# Side-chain replacements in an antibody Fv against a Rokubacteria protein

Target sequence: MTYGPVEGLVLRYAEQLTTRAAVDDALHAELGRHLSDREIVELAATIATANFTNRINGALAIEPER

Starting Fv: VH: EVQLVQSGAEVKKPGSSVKVSCKASGYTYTSNYIHWVRQAPGQSLEWIGYIIPSDGKSDYNQKFKNRATLTVDNPTNTAYMELSSLRSEDTAFYYCVNKRVLHQYWGQGTLVTVSS VL: DIQLTQSPSTLSASVGDRVTITCRASESIDYGGLNYLTWFQQKPGKAPKLLMYAAFMLKSGVPSRFSGSGSGTEFTLTISSLQPDDFATYYCQQGLLTTLSFGQGTKVEVK

Predicted starting complex, target first:
């Protein structure tokens, strides 16, 4: 899978936020050249929501309801 | 809030070309990706390609690479899709799509009918 | 390119039914917990209407009876209690910014 430059930044942002709960200042600044502050906040919130759900389900061994 | 308004329906003869326009109104961020997608009547959606208005870079579905040309006119905030060597199977609704990281905005569609 | 396969192709249902549509990707689209899968509703003669992005994020104005789940390669759209307005064709789409892939669609029709 080949990603464009902006796609690569978004994917690295998601990876860092998921694995470290933080993002390098340089990566954040570079993404900010392409996305508005509002878009970055929304992106971060979306990733965090996914992380929240995954952690709760994983920690509590909650099985998806059929 | 982006609205995309496409040019009107077209009736074309086989072998000719069509150029569909897509004018954006409202604010458009510089990192937009303008995609073109088509849907023949009763069929699924088919990706044609994209163009990036800020630098003019484009890429195409291999199926359309030799017949489709995507361009933009930044002063008028308008994107264009030209499809040449038209055949009857090119009869479809053609959509422009303004794609952002999390969101996308669709034009109303343009029916292109190719008949002899 | 990532291929998306929806199931079923056609689904007959009645008002009030719980409806489940599956979209399967040919390779994982999970990157750091972010799954760029979008669901659309389309009625005849209309452009597709965005329902849901990032697999589970409901677009503003979409009724809460719509929900999404899944990650990696398997994704599900659920309508908890089908309403008359929900008879339509549903498409999944994959693609962050450059290459878009679409499922073949699932038509939900009145039984």
């Amino acid at each position: 899978m080949t990603y464009g430059p902006v796609e690569g930044l978004v994917l690295r942002y998601a990876e860092q936020l998921t694995t470290r709960a933080a993002v390098d200042d340089a990566l954040h600044a570079e993404l900010g050249r392409h996305l508005s502050d509002r878009e970055i906040v929304e992106l971060a919130a979306t990733i965090a929501t996914a992380n929240f759900t995954n952690r709760i389900n994983g920690a509590l061994a909650i099985e998806p309801e059929r | 809030e982006v609205q995309l308004v496409q040019s009107g329906a077209e009736v074309k003869k086989p072998g000719s070309s069509v150029k569909v326009s897509c004018k954006a109104s409202g604010y458009t961020y510089t990192s937009n990706y303008i995609h073109w997608v088509r849907q023949a009547p009763g069929q699924s959606l088919e990706w044609i390609g994209y163009i990036i208005p800020s630098d003019g870079k484009s890429d195409y579905n291999q199926k359309f690479k030799n017949r489709a040309t995507l361009t933009v006119d930044n002063p008028t905030n308008t994107a264009y899709m030209e499809l040449s060597s038209l055949r009857s199977e090119d009869t479809a609704f053609y959509y422009c799509v303004n794609k952002r990281v999390l969101h996308q905005y669709w034009g109303q569609g343009t029916l292109v009918t190719v008949s002899s | 390119d990532i291929q998306l396969t929806q199931s079923p192709s056609t689904l007959s249902a009645s008002v009030g039914d719980r409806v489940t549509i599956t979209c399967r990707a040919s390779e994982s689209i999970d990157y750091g917990g972010l799954n760029y899968l979008t669901w659309f509703q389309q009625k005849p003669g209309k452009a597709p209407k965005l329902l849901m992005y990032a697999a589970f994020m409901l677009k503003s104005g979409v009724p809460s009876r719509f929900s999404g789940s899944g990650s990696g390669t398997e994704f599900t759209l659920t309508i908890s209690s089908l309403q008359p307005d929900d008879f339509a064709t549903y498409y999944c789409q994959q693609g962050l910014l450059t290459t878009l892939s679409f499922g073949q669609g699932t038509k939900v029709e009145v039984k």

## The site

The target is a carboxymuconolactone decarboxylase-like domain-containing protein from unclassified Candidatus Rokubacteria, and the sequence may cover just one domain. Every structure and binding outcome here comes from computation, with no experimental measurement. Binder residues are marked HC (heavy chain) or LC (light chain) and numbered sequentially along each chain, not by an antibody scheme. Unmarked residues belong to the target.

The site is mostly helical, combining nonpolar V6, V10, L11, L43 and A50 with acidic E7, E39 and E42. In the starting Fv, HC CDR3 lies against V10, L35, E39, E42 and L43, while HC CDR1 reaches H34. LC CDR1 meets L11 and T18, LC CDR2 covers T49 and A50, and LC CDR3 sits at V6, E7 and V10. Each design is built on and compared with the reference, the best design so far.

## LC CDR1 and neighbouring loops

With HC S31D and LC G32S/L96M, predicted affinity increases. HC S31 hydrogen-bonds to the backbone of H34, whereas aspartate both bonds to that histidine and packs against it. LC S32 keeps the glycine's backbone bond to T18 and adds packing on A14 and E15. The longer, flexible LC M96 extends the leucine's contact with E7 and V10 to L11, and LC Y31 gains a hydrogen bond to Y3. Any of these could contribute, and the whole design becomes the reference.

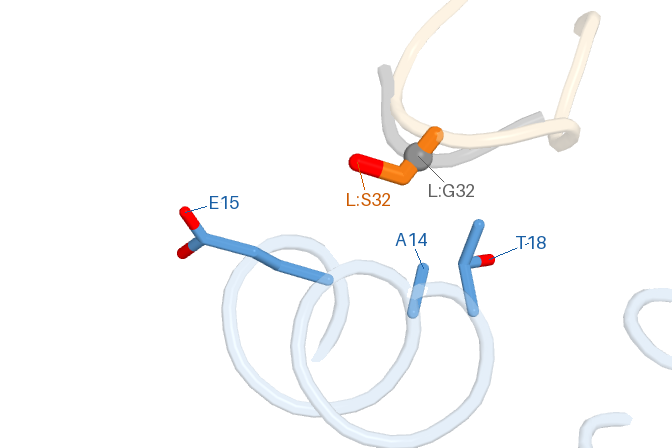
LC G32S beside A14, E15 and T18, with the old side chain in gray, the new one in orange and target residues in blue. Throughout, dashed lines are the polar contacts of just the one model drawn; some don't hold up in repeat predictions, and the text doesn't count them.

LC G33P/L97N weakens predicted binding. In the reference, LC G33 grazes A50 and N54, and LC L97 packs on V6 and E7 with a backbone bond to E7. The new design yields no reliable pose. Proline may strain CDR1, or polar asparagine may suit V6 poorly, but no contacts are available to distinguish these possibilities.

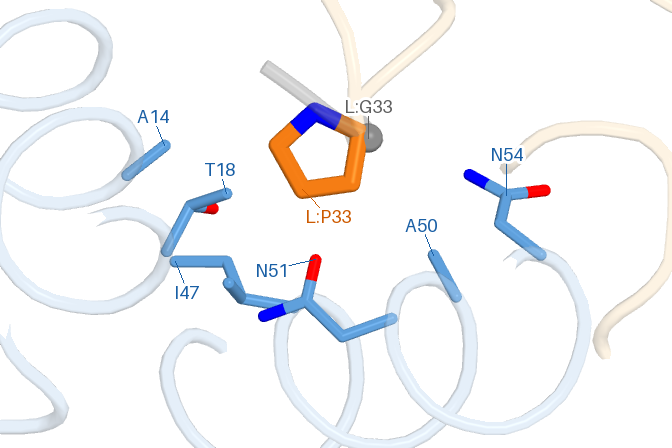
LC G33P with target A14, T18, I47, A50, N51 and N54.

HC L102N with LC Y53K leaves predicted affinity essentially unchanged. HC L102 packs on E42 and L43; asparagine gives up L43 but hydrogen-bonds to E42 and the backbone of E39. In the framework, LC K53 loses the tyrosine's bond to E42 and finds no steady partner despite its positive charge. LC L34 gains I47 while LC S32 loses E15. Gains and losses plausibly cancel, and the reference stays.

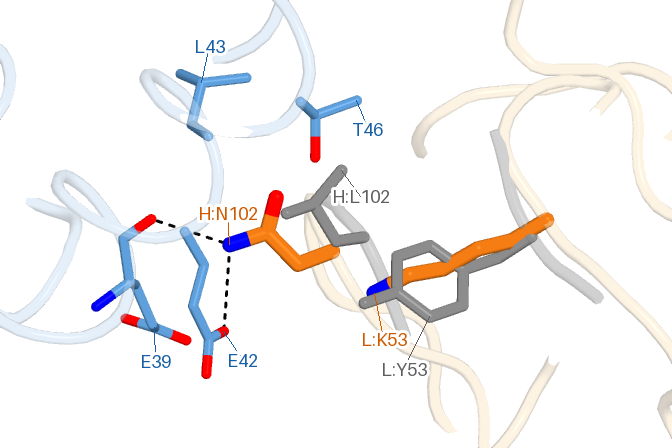
HC L102N and LC Y53K near target E39, E42, L43 and T46.

Predicted affinity falls with LC Y36L/L97F. The faint contact of LC Y36 with V10 and L43 disappears. LC F97 still packs on V6 and E7 but lacks the backbone bond to E7, and neighbouring LC T98 loses its side-chain bond and packing there. The bulky ring may shift CDR3 away from the glutamate, although the two replacements are not separated.

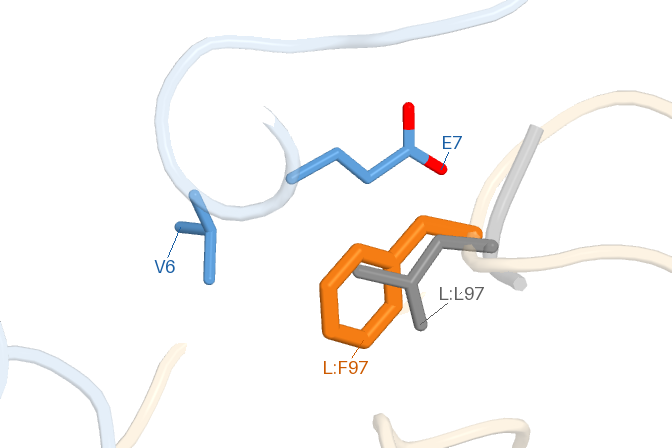
LC L97F next to target V6 and E7.

HC Y33H with LC Y31F makes little difference to the modelled interaction and is not kept. Neither residue at HC 33 touches the target steadily. LC F31, lacking the tyrosine hydroxyl, stays on L11 but loses both the bond and the packing to Y3, while LC S32 trades packing on E15 for T18. The Y3 contact therefore appears dispensable.

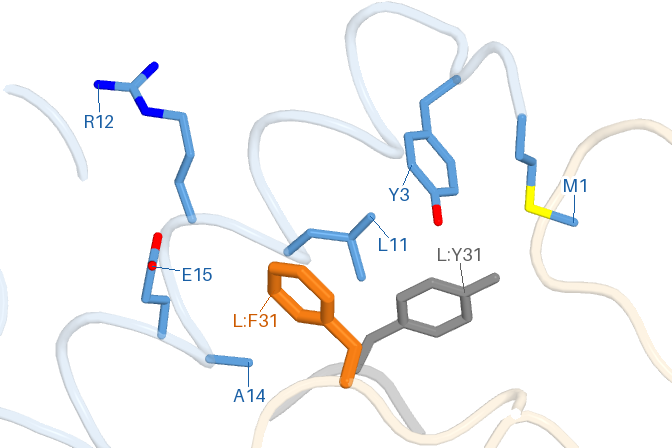
LC Y31F among target M1, Y3, L11, R12, A14 and E15.

For LC Y31K/S32P, predicted binding is weaker. Lysine reproduces the tyrosine's bond to Y3 and its packing on Y3 and L11. LC P32 packs on T18, but the serine's backbone bond to T18 and its contacts with A14 and E15 are gone. Proline has no backbone NH to donate and restricts the loop, making it the likelier cause.

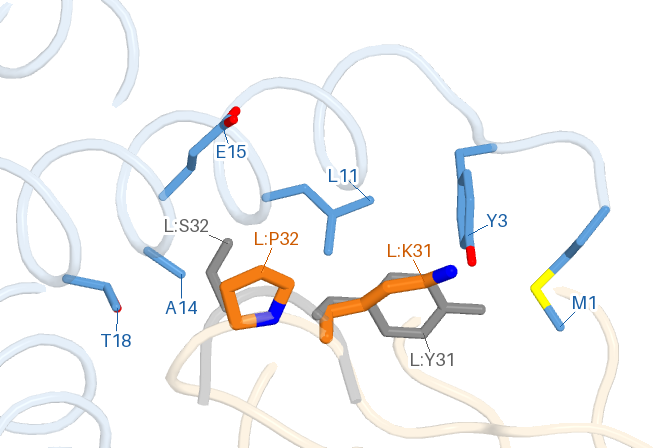
LC Y31K/S32P with target M1, Y3, L11, A14, E15 and T18.

## LC CDR2 and the surrounding HC and LC contacts

LC Y31F/F56N sharply decreases predicted affinity. No dependable pose remains to compare with the reference, where LC Y31 meets Y3 and L11 and LC F56 rests on T49 and A50. Since LC Y31F was tolerated earlier, suspicion falls on the small, polar asparagine, which would cover the methyl groups of T49 and A50 poorly.

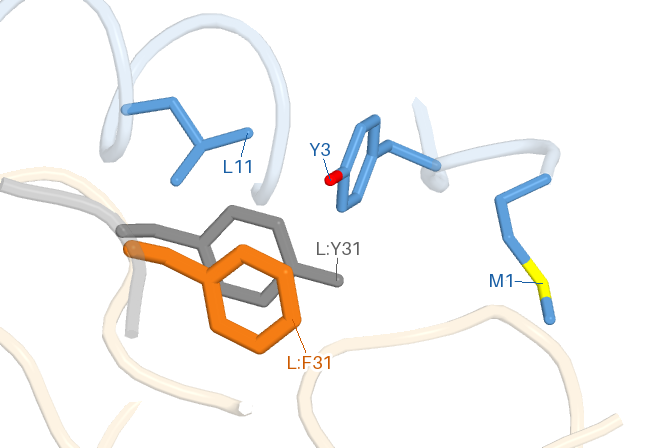
LC Y31F beside target M1, Y3 and L11.

The modelled interaction gets weaker with HC D31W/H103Y. HC D31 bonds to and packs on H34, and HC H103 does the same at E42. Both replacements put larger rings at these polar contacts and may crowd them, but the complex is too uncertain to show which matters.

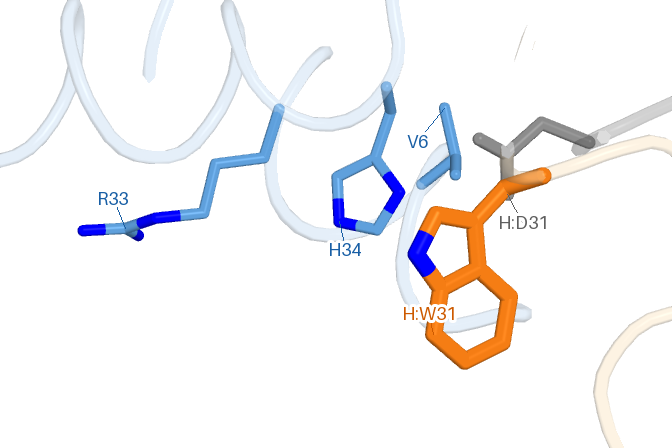
HC D31W near target V6, R33 and H34.

With LC F56L/T99V, predicted affinity rises. Where the phenylalanine packs on T49 and A50, LC L56 meets A50 and T53, and adjacent LC M57 picks up T49. A smaller side chain that is still nonpolar may let CDR2 settle better on this helix. LC 99 has no steady target contact before or after, though valine could act through loop shape. Both replacements enter the reference.

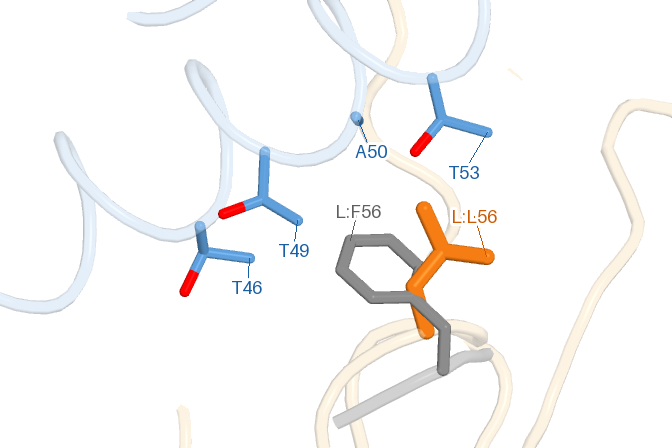
LC F56L with target T46, T49, A50 and T53.

Predicted binding is much weaker for LC Y36A/L97I. Isoleucine preserves the leucine's packing on V6 and E7 and its backbone bond to E7, and HC R100 even gains a bond to the backbone of H34. Only the marginal contact of LC Y36 with V10 and L43 is lost, so the contacts do not explain so large a drop. Alanine might leave a cavity beneath the loops.

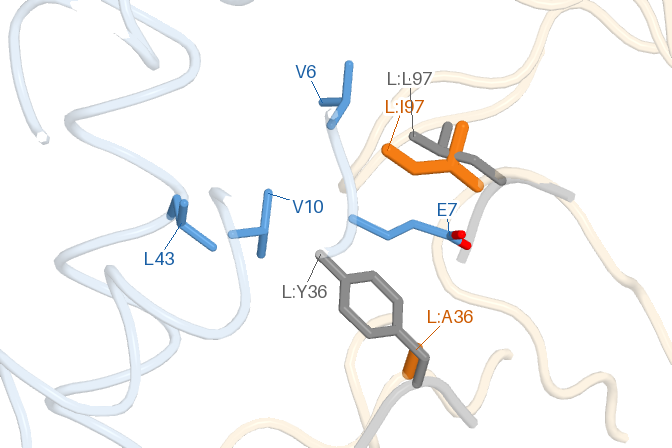
LC L97I and LC Y36A with target V6, E7, V10 and L43.

HC L102Y with LC Y31F lowers predicted affinity steeply, and no trustworthy pose emerges. In this reference, HC L102 packs on E42, L43 and T46, and LC Y31 only on L11. Tyrosine may be too large for HC 102, where leucine and asparagine are both accommodated. However, LC Y31F now appears in two designs with large losses, so a contribution from it cannot be excluded.

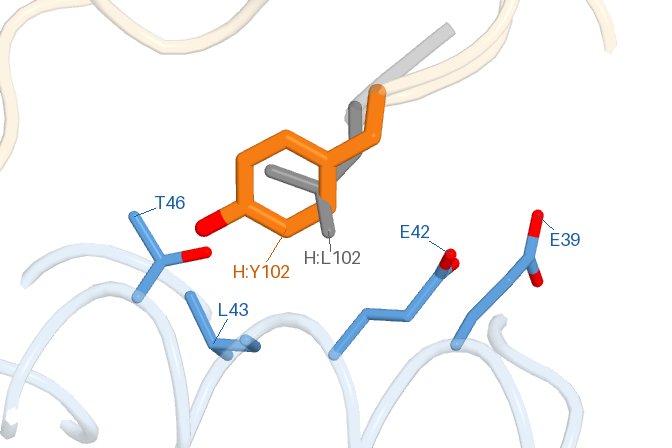
HC L102Y near target E39, E42, L43 and T46.

LC Y31K/G33A strengthens the modelled interaction and becomes the reference. Lysine packs on L11 as tyrosine does, presumably through its aliphatic stem. Alanine extends the glycine's light touch on A50 and N54 to T18 and N51, and LC L34 gains packing on L43. The added methyl may fill a small gap or steady the loop, though its share is not isolated. The result also supports proline as the problem in LC Y31K/S32P.

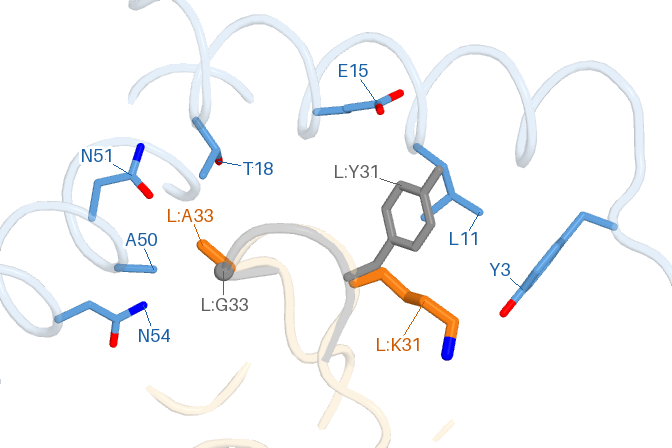
LC Y31K/G33A with target Y3, L11, E15, T18, A50, N51 and N54.

Predicted affinity decreases with LC L56F/V99L, which is discarded. The restored phenylalanine packs on T49 and A50, just as leucine does in the current reference, while LC L99 reaches T2 where valine has no steady contact. The contacts offer no clear cause. The result fits a preference for leucine at LC 56, but LC 99 again changes alongside it.

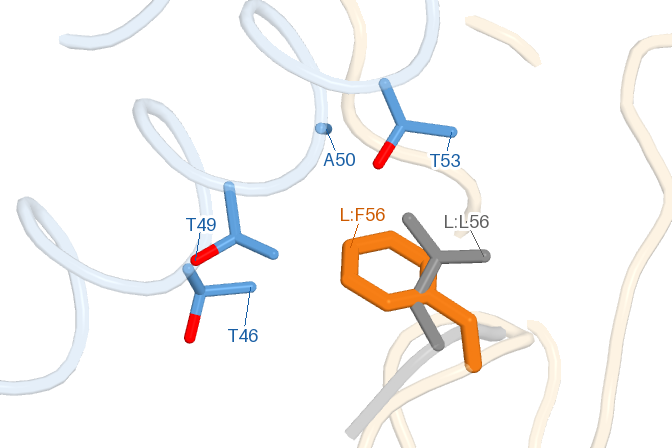
LC L56F against target T46, T49, A50 and T53.

## LC CDR3 and the HC loops

With HC P53M and LC L97M, predicted affinity falls markedly. LC M97 retains the leucine's contacts with V6 and E7, including the backbone bond, and neither residue at HC 53 contacts the target steadily. Nearby, HC D31 loses its packing on H34 while HC Y29 moves onto H34 and L35. Removing the CDR2 proline may therefore rearrange the adjacent HC loop.

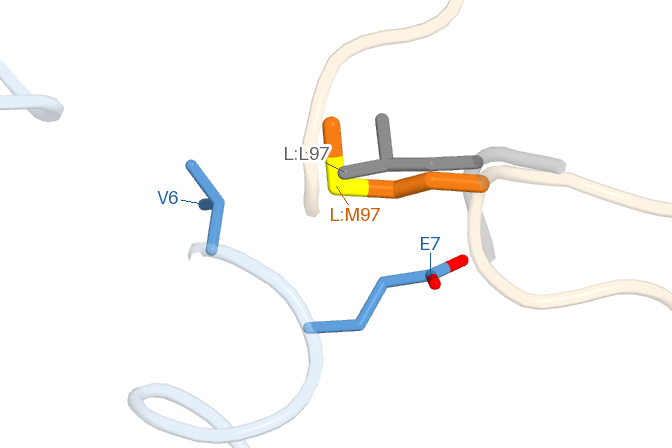
LC L97M beside target V6 and E7.

Predicted binding holds about level for LC L97M/T98S/L100I, and the reference stands. Methionine again matches the leucine's contacts. LC S98 keeps the threonine's backbone and side-chain bonds to E7 but, lacking the methyl, no longer packs there. LC 100 makes no steady target contact with either side chain. Methionine at LC 97 thus seems tolerable, pointing to HC P53M in the preceding loss.

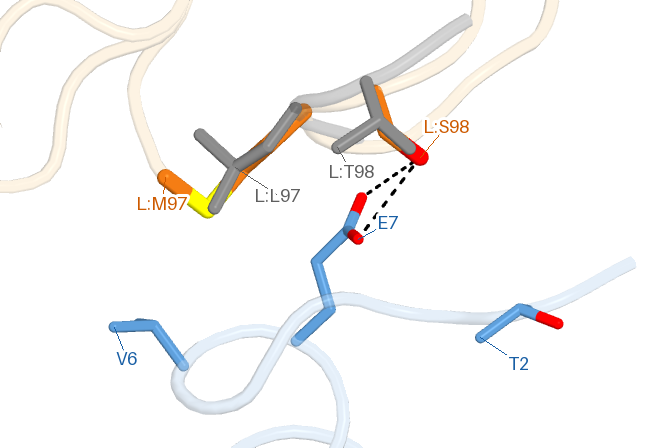
LC L97M/T98S with target T2, V6 and E7.

Combining HC P53M with LC L97M/T98S weakens the modelled interaction. The LC replacements behave as before, and HC M53 still finds no steady partner. Yet HC D31 loses packing on H34, HC H103 loses packing on E42, and LC Y53 loses its bond to E42, again suggesting an indirect role for the proline. The decline is smaller than with HC P53M and LC L97M alone, so LC T98S may help in this background.

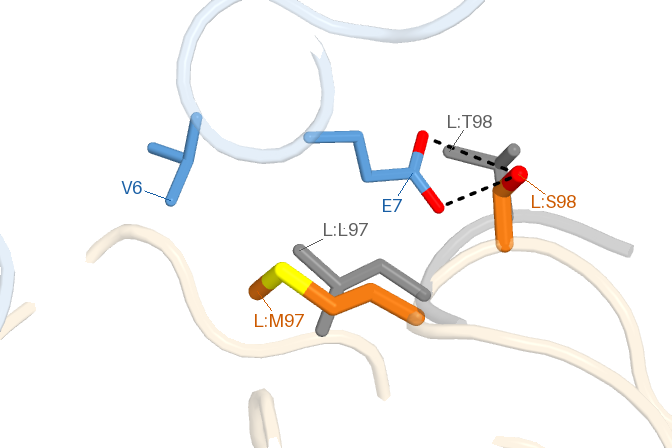
LC L97M/T98S at target V6 and E7.

Predicted binding is stronger with LC Y36L/T98S, and both replacements are carried forward. LC L36 gives up the tyrosine's slight contact with V10 and L43, and LC S98 keeps its bonds to E7 without the threonine's packing. No new contact accounts for the gain, which may reflect easier packing within the Fv. The result also suggests that phenylalanine drove the loss in LC Y36L/L97F.

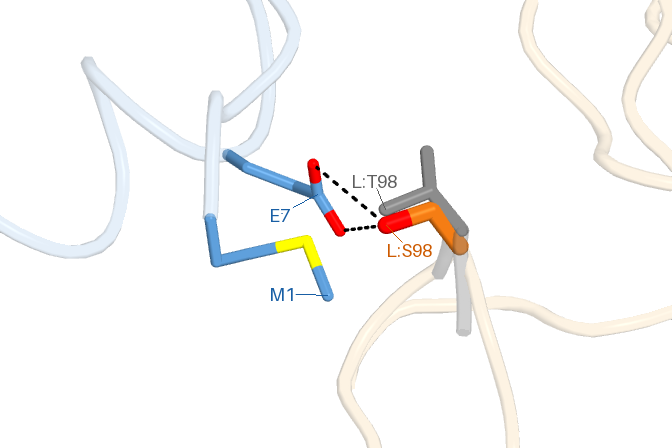
LC T98S with target M1 and E7.

## Contacts at H34, A14 and A50

HC D31H with LC L34W/L56W greatly decreases predicted affinity. HC H31 packs on H34 without the aspartate's hydrogen bond, and HC R100 loses its bond to the H34 backbone. LC W34 adds V10 and I47 to the leucine's contacts with A14 and L43, and LC W56 adds T53 to A50. HC Y29 also reaches S36, and HC L102 reaches T46. The wider contact brings no net benefit, perhaps because the tryptophans crowd the site or the bonds at H34 matter more.

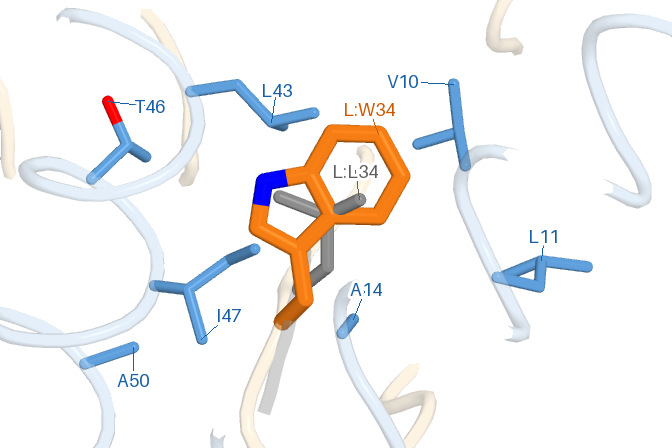
LC L34W among target V10, L11, A14, L43, T46, I47 and A50.

## The resulting interface

The best design overall carries HC S31D and LC Y31K/G32S/G33A/Y36L/F56L/L96M/T98S/T99V. Its predicted binding is far stronger than that of the starting Fv, and its modelled interface is moderately confident.

Final Fv: VH: EVQLVQSGAEVKKPGSSVKVSCKASGYTYTDNYIHWVRQAPGQSLEWIGYIIPSDGKSDYNQKFKNRATLTVDNPTNTAYMELSSLRSEDTAFYYCVNKRVLHQYWGQGTLVTVSS VL: DIQLTQSPSTLSASVGDRVTITCRASESIDKSALNLLTWFQQKPGKAPKLLMYAALMLKSGVPSRFSGSGSGTEFTLTISSLQPDDFATYYCQQGMLSVLSFGQGTKVEVK

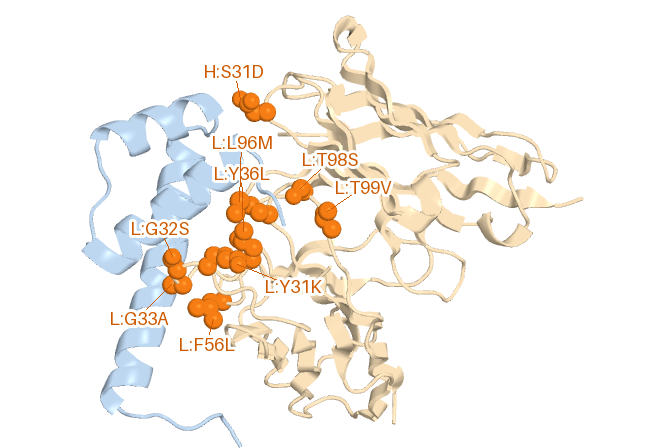
The whole final complex, with the target in pale blue, the binder in pale orange and side chains that differ from the start as orange spheres.

## What the target asks of a binder

The predictions favor medium-sized aliphatic side chains on the helical surface: HC V101 on V10 and L35, HC L102 on E42 and L43, LC L34 on A14 and L43, LC L56 on A50, LC M57 on T46 and T49, LC M96 on V10 and L11, and LC L97 on V6. LC 31 needs to cover L11, which a lysine stem can do. Small residues suit LC 32 and 33, with serine preserving the backbone bond to T18.

Polar partners complete the modelled interface. HC D31 bonds to H34, HC R100 forms a salt bridge with E39, and HC H103 bonds to E42. LC CDR3 holds E7 through the backbone of LC 97 and 98 and a small hydroxyl side chain at LC 98.

The predictions disfavor proline at LC 32 or 33, larger rings at HC 31, 102 and 103 or LC 34, 56 and 97, asparagine at LC 56, alanine at LC 36, and loss of HC P53. Because every design combines replacements, these preferences are inferences. Together they favor a close fit that preserves the polar contacts over added bulk.